# Binder mutations against a bacterial N-acetyltransferase domain-containing protein

Target sequence: MQKFLESARLILRPWQETDRLPFYQLNADPAVMRYFPKCLTRTESDLLIDKCQAFIEQQGWGFWAVELKSEQRLIGMTGLHSQPDQFSFSPCTEIGWRLNKDYWGQGYATEAAQLALSFAFQTLNLKEVVAFTASINHPSQAVMKRLGMQYQQEFLHPALTADSILQKHVLYTIHQHDFSSDVCIA

Starting minibinder sequence: MTESEIYFKLALEEFRRKNYYEASIYFQKFFRAYRKEKGGSEIYLSFFKPESEDEFFAFDLYYGLLS

Backbone model:
Amino acid sequence: MQKFLESARLILRPWQETDRLPFYQLNADPAVMRYFPKCLTRTESDLLIDKCQAFIEQQGWGFWAVELKSEQRLIGMTGLHSQPDQFSFSPCTEIGWRLNKDYWGQGYATEAAQLALSFAFQTLNLKEVVAFTASINHPSQAVMKRLGMQYQQEFLHPALTADSILQKHVLYTIHQHDFSSDVCIA
Amino acid sequence: MTESEIYFKLALEEFRRKNYYEASIYFQKFFRAYRKEKGGSEIYLSFFKPESEDEFFAFDLYYGLLS
């Protein structure tokens, strides 16, 4: 690893020390973390960075820091995670994203995820990428649809129990031959 | 000890050493062995509500719930 991914407005890159505070701020934001089990403490947010960075250093890819070029500012996280055995639909590779709420509604999640999909299909030569989220997370499902992903099924997340409103998840997929670089990013 | 119990212990050892990529490999082996054995206890399922930072992130390495 030594490369970054670049779009018109964004850079997806390895993590750096100056990312820690702004990433903590978004992980502590209840609006951002609404569809995750909990907001993170500073220590938990720093450990998430350390985990993501370890994957990038060991395999050359993972969940990257998302930088907005015009502001030279971390605005979130986007990337890929191997899921070889975790779910009934494994083996698969999952794509995910999370952005600071001040940057929602401007097409940044779709733009960042498009870069990660291009890497998955063109550099890793994967045949398929999946995304999944809590069934109540309609904003992320809208991004999945804009990426050209297709709804496949519901499932119960094996690490959550029935007392969690997050237990029910939805699965979307996109196959390599259905991926188009001319998908409108907005 | 069962095969899954061995891998779980190895995963936690690597996590405590901050070898997060290696820990994730042992968690993959743990869950593969666990499903084969029908073994794992409710203790492993209850780890999702972690009592410690280590337990929280050990489970997140496999499922990616926070990412």
């Amino acid at each position: 690893m030594q490369k970054f991914l670049e779009s018109a407005r964004l850079i997806l890159r390895p993590w750096q020390e100056t990312d820690r505070l702004p990433f903590y701020q978004l992980n502590a934001d209840p609006a951002v973390m609404r569809y995750f089990p909990k907001c993170l403490t500073r220590t938990e947010s720093d450990l998430l960075i350390d985990k993501c960075q370890a994957f990038i250093e060991q395999q050359g890819w993972g969940f990257w820091a998302v930088e907005l070029k015009s502001e030279q500012r971390l605005i979130g996280m986007t990337g890929l995670h191997s899921q070889p055995d975790q779910f009934s639909f494994s083996p698969c590779t999952e794509i995910g994203w999370r952005l600071n709420k001040d940057y929602w509604g401007q097409g940044y999640a779709t733009e960042a995820a498009q870069l990660a999909l291009s890497f998955a299909f063109q550099t890793l030569n994967l045949k398929e990428v999946v995304a999944f989220t809590a069934s109540i997370n309609h904003p992320s499902q809208a991004v999945m649809k804009r990426l050209g992903m297709q709804y496949q099924q519901e499932f119960l997340h094996p690490a959550l129990t029935a007392d969690s409103i997050l237990q029910k998840h939805v699965l979307y997929t996109i196959h390599q031959h259905d991926f188009s670089s001319d998908v409108c990013i907005a | 000890m069962t095969e899954s119990e061995i891998y779980f212990k190895l995963a936690l050892e690597e996590f405590r050493r901050k070898n997060y990529y290696e820990a994730s490999i042992y968690f993959q082996k743990f869950f593969r062995a666990y499903r084969k054995e029908k073994g794992g206890s409710e203790i492993y399922l209850s780890f999702f509500k972690p009592e410690s930072e280590d337990e929280f992130f050990a489970f997140d390495l496999y499922y990616g719930l926070l990412s």

All structures and binding effects described here are predicted by computation rather than measured.

## The binder's tail and second helix

The first template is the starting binder, whose tail residue Leu66 rests against target Leu40. Leu66Asp is computed to be strongly unfavorable, and no reliable bound arrangement emerges. A charged carboxylate probably suits this spot poorly, since it must shed water to sit beside a nonpolar side chain.

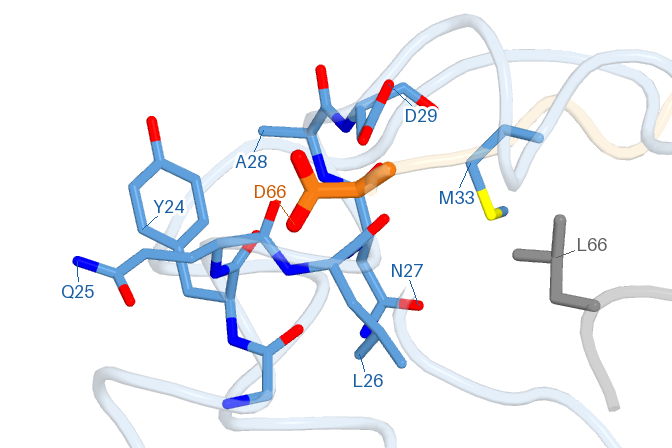
Leu66Asp is overlaid on the template's pose, with the old side chain gray, the new one orange and target residues, including Phe23, Tyr24 and Met33, blue. Only one of the repeated predictions is pictured each time, with dashes for its possible hydrogen bonds; a bond that most other predictions lack is treated as absent in the text.

Tyr20Arg/Tyr62Glu replaces two aromatic residues. Binder Tyr20 lies against target Asp50, Lys51 and Ala54, while binder Tyr62 hydrogen-bonds with target Asp85 and Gln86. The pair is computed to be highly unfavorable, leaving the binder's placement uncertain. Lost ring packing or repulsion between like charges could be responsible, but the mutations cannot be separated.

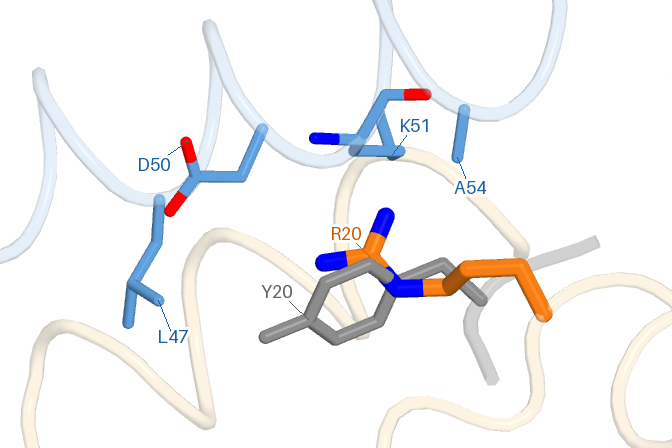
Tyr20Arg is overlaid on the template's pose beside target Leu47, Asp50, Lys51 and Ala54.

On the binder's second helix, Arg35 hydrogen-bonds to the backbone of target Asp85. Arg35Met alone is computed to be very unfavorable, with no dependable model of the complex. Methionine is long and flexible but cannot donate that bond, which suggests the polar tip of arginine matters.

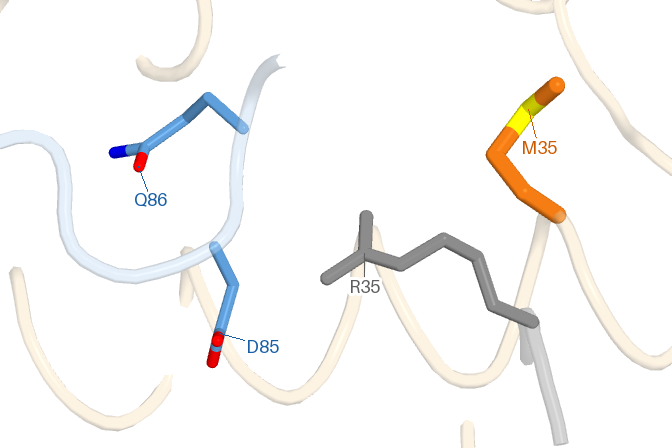
Arg35Met is overlaid on the template's pose near target Asp85 and Gln86.

Tyr21His/Leu65Tyr changes a second-helix ring that covers target Phe55, Gln58 and Gln59, and a tail leucine that meets target His157 and Leu160. The computed effect is strongly unfavorable, and the binder cannot be placed reliably. Histidine offers less nonpolar surface and tyrosine needs more room than leucine, so either may spoil the fit.

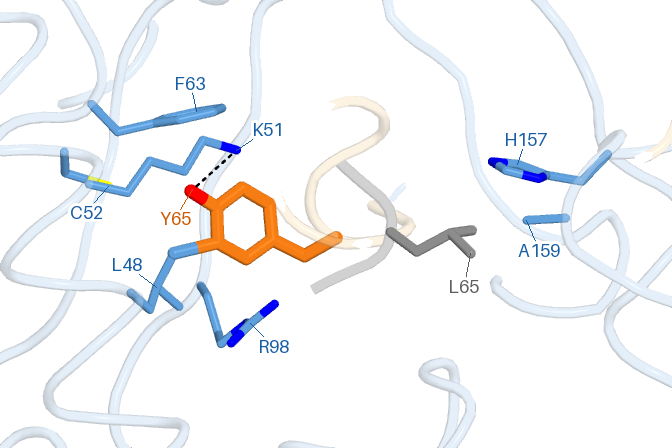
Leu65Tyr is shown with target residues including Arg98, His157 and Ala159.

Leu65Pro/Ser67Phe alters the same leucine and the binder's terminal serine, which only grazes target Phe36, Met77 and Arg98. This design is computed to be unfavorable by a wide margin, and its contacts are unresolved. Proline may restrict the tail's backbone, or phenylalanine may crowd its end.

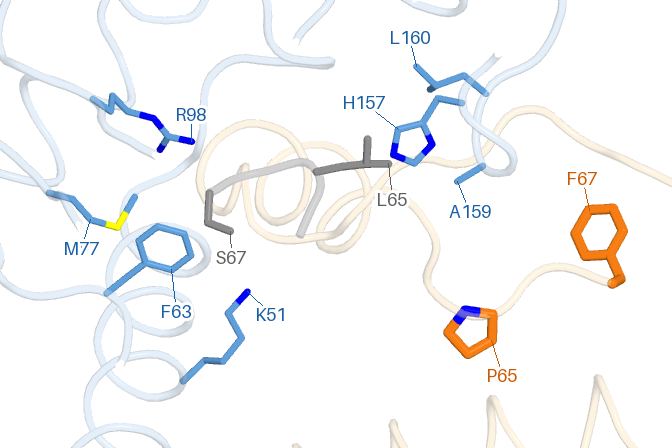
Leu65Pro/Ser67Phe is overlaid on the template's pose among target Met77, Arg98, His157 and Leu160.

## The rim and the contacts around target Gln86

In Glu22Asp/Lys49Arg, binder Glu22 starts with a glancing contact to target Gln58, and binder Lys49 has no lasting partner on the target. The change is computed to be roughly neutral, so the template stays. Neither new residue engages the target steadily, and both keep their charge, which probably explains the tolerance.

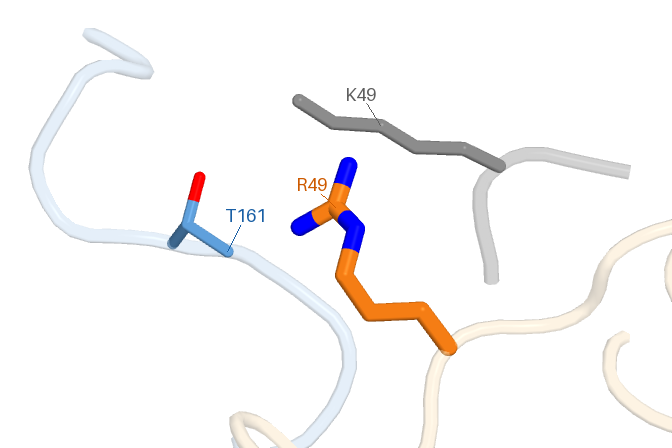
Lys49Arg is shown near target Thr161, with the template overlaid on the new pose.

Gln28Met/Arg35Val changes two second-helix residues, the first touching target Pro84 and the second bonding to the backbone of target Asp85. Together they are computed to be highly unfavorable, yielding no trustworthy pose. Valine cannot replace arginine's hydrogen bond, consistent with Arg35Met, while the effect of Gln28Met itself remains unknown.

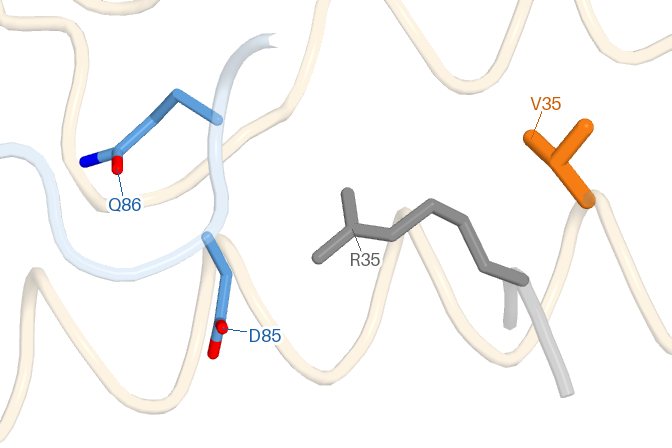
Arg35Val is overlaid on the template's pose beside target Asp85 and Gln86.

Lys49Tyr/Tyr63Met pairs the noncontacting loop lysine with a third-helix tyrosine that lies against target Gln86, His157, Pro158 and Ala159. The result is computed to be very unfavorable. With no reliable pose, contacts cannot explain it, and either new side chain could be at fault.

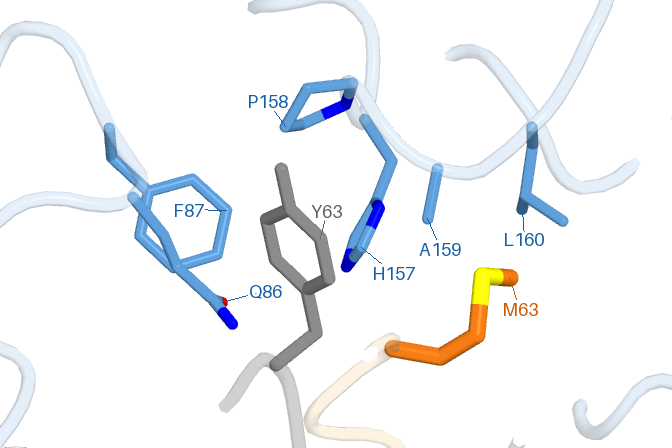
Tyr63Met is shown with target Gln86, Phe87 and His157 through Leu160.

Phe56Arg/Tyr63Thr replaces that same tyrosine and a third-helix phenylalanine with no persistent target contact. This design is computed to be strongly favorable and becomes the template. Binder Thr63 only brushes target Gln86 and His157, and binder Arg56 makes no steady contact, but the pose shifts. Binder Gln28, Arg35 and Glu42 gain hydrogen bonds to the backbones of target Asp85, Gln86 and Leu156, respectively. A smaller residue at position 63 may let the binder settle against these loops, although neither mutation can be credited alone.

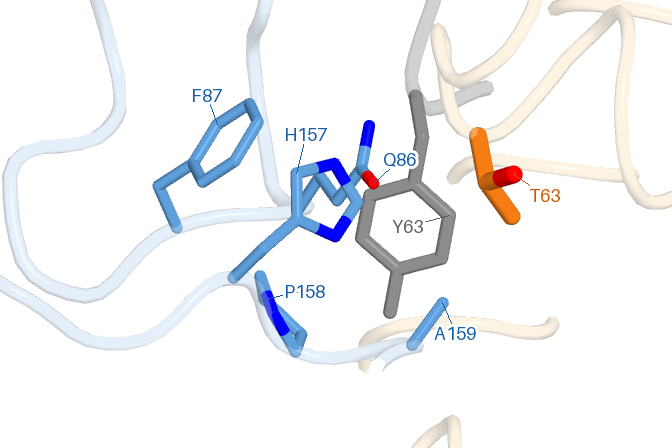
Tyr63Thr is shown with target Gln86, Phe87, His157, Pro158 and Ala159.

On this template, Phe15Tyr/Arg35Met alters a first-helix ring that lightly touches target Leu47 and the arginine that bonds to target Asp85 and Gln86. The combination is computed to be unfavorable. Binder Tyr15 keeps the faint contact, but Met35 makes neither bond, and the bonds from binder Gln28 and Glu42 also disappear. New contacts at binder Leu61 and Thr63 apparently do not compensate. As before, losing arginine is the likely cause.

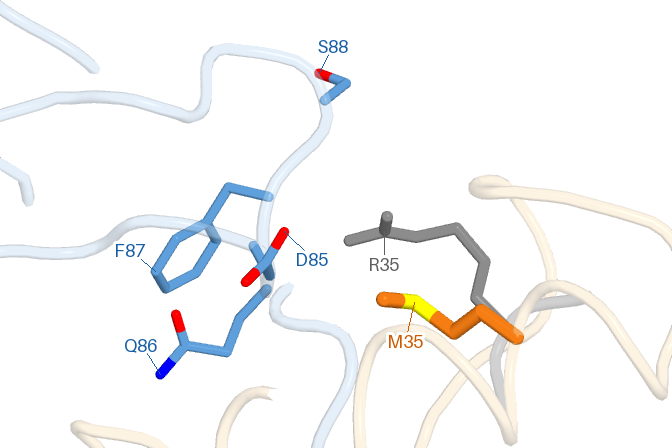
Arg35Met is shown against target Asp85, Gln86, Phe87 and Ser88.

## The target's Phe55 patch and Leu156 to Leu160 segment

Tyr21Trp/Thr63Ala enlarges the ring on target Phe55 and Gln58 and trims the threonine near target Gln86 and His157. Its computed effect is about neutral, and it is not carried forward. Binder Trp21 also reaches target Gln59, and the backbone of binder Ala63 bonds to target Gln86, but binder Leu45 loses its contact with that glutamine. Gains and losses may cancel.

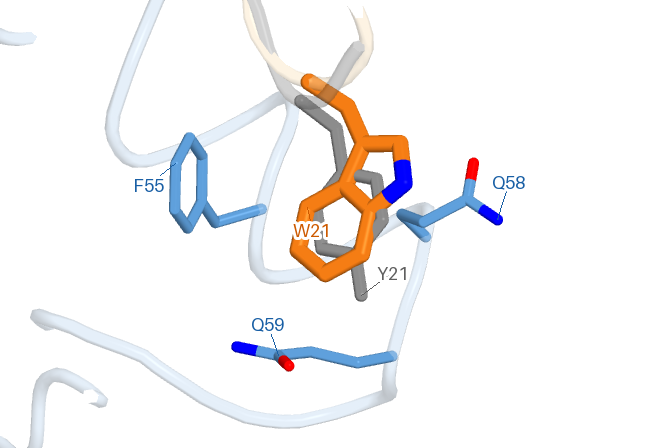
Tyr21Trp is shown with target Phe55, Gln58 and Gln59.

Tyr21Trp/Ile43Val combines the same ring mutation with a shortening of the loop residue that rests on target Leu156. The design is computed to be essentially level with the template, which is retained. Valine preserves the contact, and tryptophan again adds target Gln59. Both positions seem to accept similar side chains, with no evident reward for the extra reach.

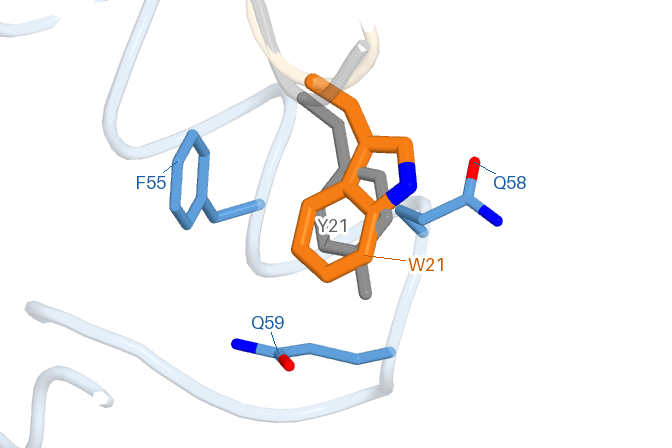
Tyr21Trp in this design is shown beside target Phe55, Gln58 and Gln59.

Phe31His/Ser46Ile changes a second-helix ring lying on target Asp85 and Gln86, and a loop serine that touches target Ala159 and shares a backbone hydrogen bond with target Pro158. The pair is computed to be strongly unfavorable. Local contacts survive, and isoleucine even adds packing on target Pro158 and Leu160. However, binder Gln28, Arg35 and Glu42 lose their bonds to target Asp85, Gln86 and Leu156, respectively. One or both mutations may disturb the alignment those bonds need.

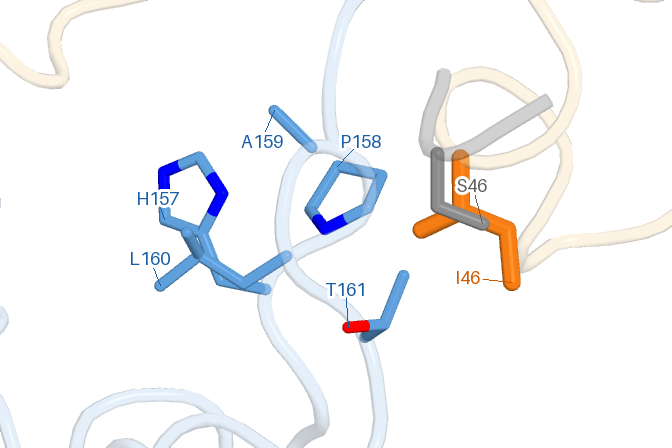
Ser46Ile is shown along target His157 through Thr161.

Glu42Pro/Ile43Val affects neighboring loop residues that both contact target Leu156, with the glutamate also bonding to its backbone. The outcome is computed to be near neutral, leaving the template unchanged. Binder Val43 keeps its packing, while Pro42 only skims target Leu156, His157 and Pro158. The glutamate's bond therefore appears dispensable, perhaps because proline compensates by stiffening the loop.

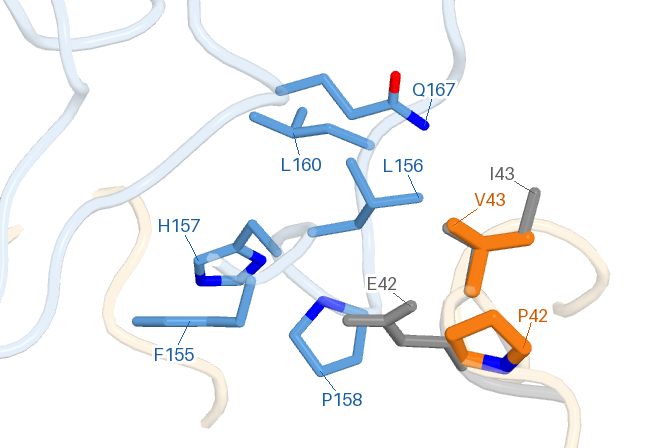
Glu42Pro/Ile43Val is shown with target Phe155, Leu156, His157 and Pro158.

## The target helix at Glu44 and Leu47

Phe57, on the binder's third helix, sits against target Glu44 and Leu47. Phe57Leu is computed to be favorable and is carried forward. Leucine keeps both contacts, binder Phe15 closes onto target Leu47, and binder Arg56 forms a salt bridge with target Glu44. There are costs: Arg56 approaches the like-charged target Lys38, binder Arg35 loses its bond to target Asp85, and binder Leu65 leaves target Pro37 and His157. The smaller side chain probably lets its neighbors fit the target helix more closely.

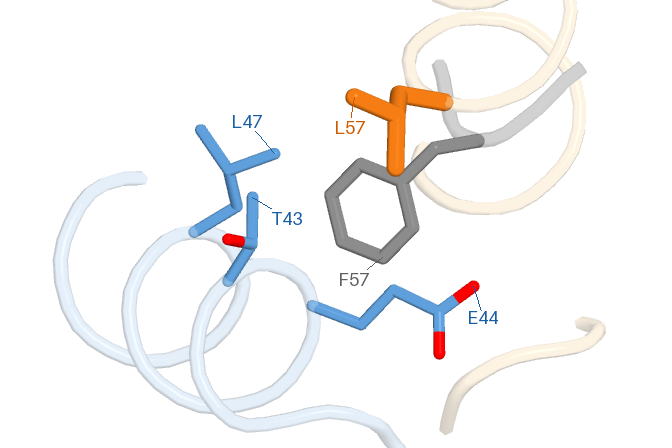
Phe57Leu is shown with target Thr43, Glu44 and Leu47.

## The whole interface

The best design overall carries Phe56Arg/Phe57Leu/Tyr63Thr. It is computed to be far more favorable than the start, and its interface is modelled with confidence.

Its sequence: MTESEIYFKLALEEFRRKNYYEASIYFQKFFRAYRKEKGGSEIYLSFFKPESEDERLAFDLYTGLLS

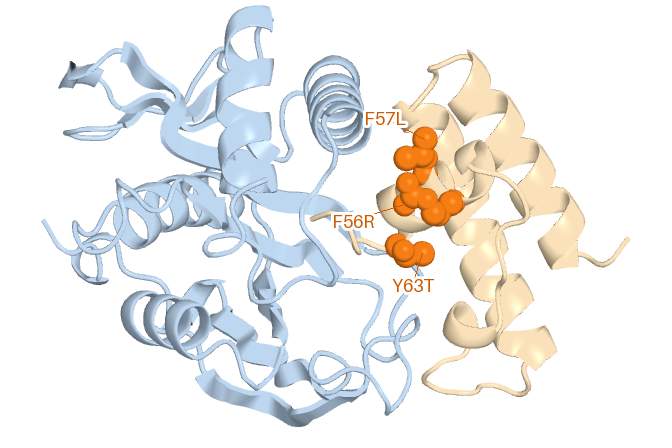
The final complex shows the target in pale blue and the binder in pale orange, with side chains that differ from the start as orange spheres.

Along the target helix from Glu44 to Gln58, the predictions favor nonpolar packing: aromatic rings at binder positions 15, 20 and 21, and leucines at 57 and 61, with binder Arg56 meeting target Glu44. The tail is best left with leucine at 65 and 66, the latter against target Leu40.

At the target loop around Asp85 and Gln86, they favor hydrogen-bond donors that reach its backbone, especially binder Arg35, accompanied by Gln28, the Phe31 ring and the Arg32 salt bridge. A small residue at binder position 63, tested only alongside Arg56, suits a pose in which binder residues 42 to 46 follow target Leu156 to Ala159.

The predictions argue against a nonpolar residue at binder position 35 or aspartate at 66. Less certainly, because the mutations come in pairs, they disfavor charges at 20 and 62, proline or added bulk in the tail, and extra packing that comes at the expense of the hydrogen bonds to the target's backbone.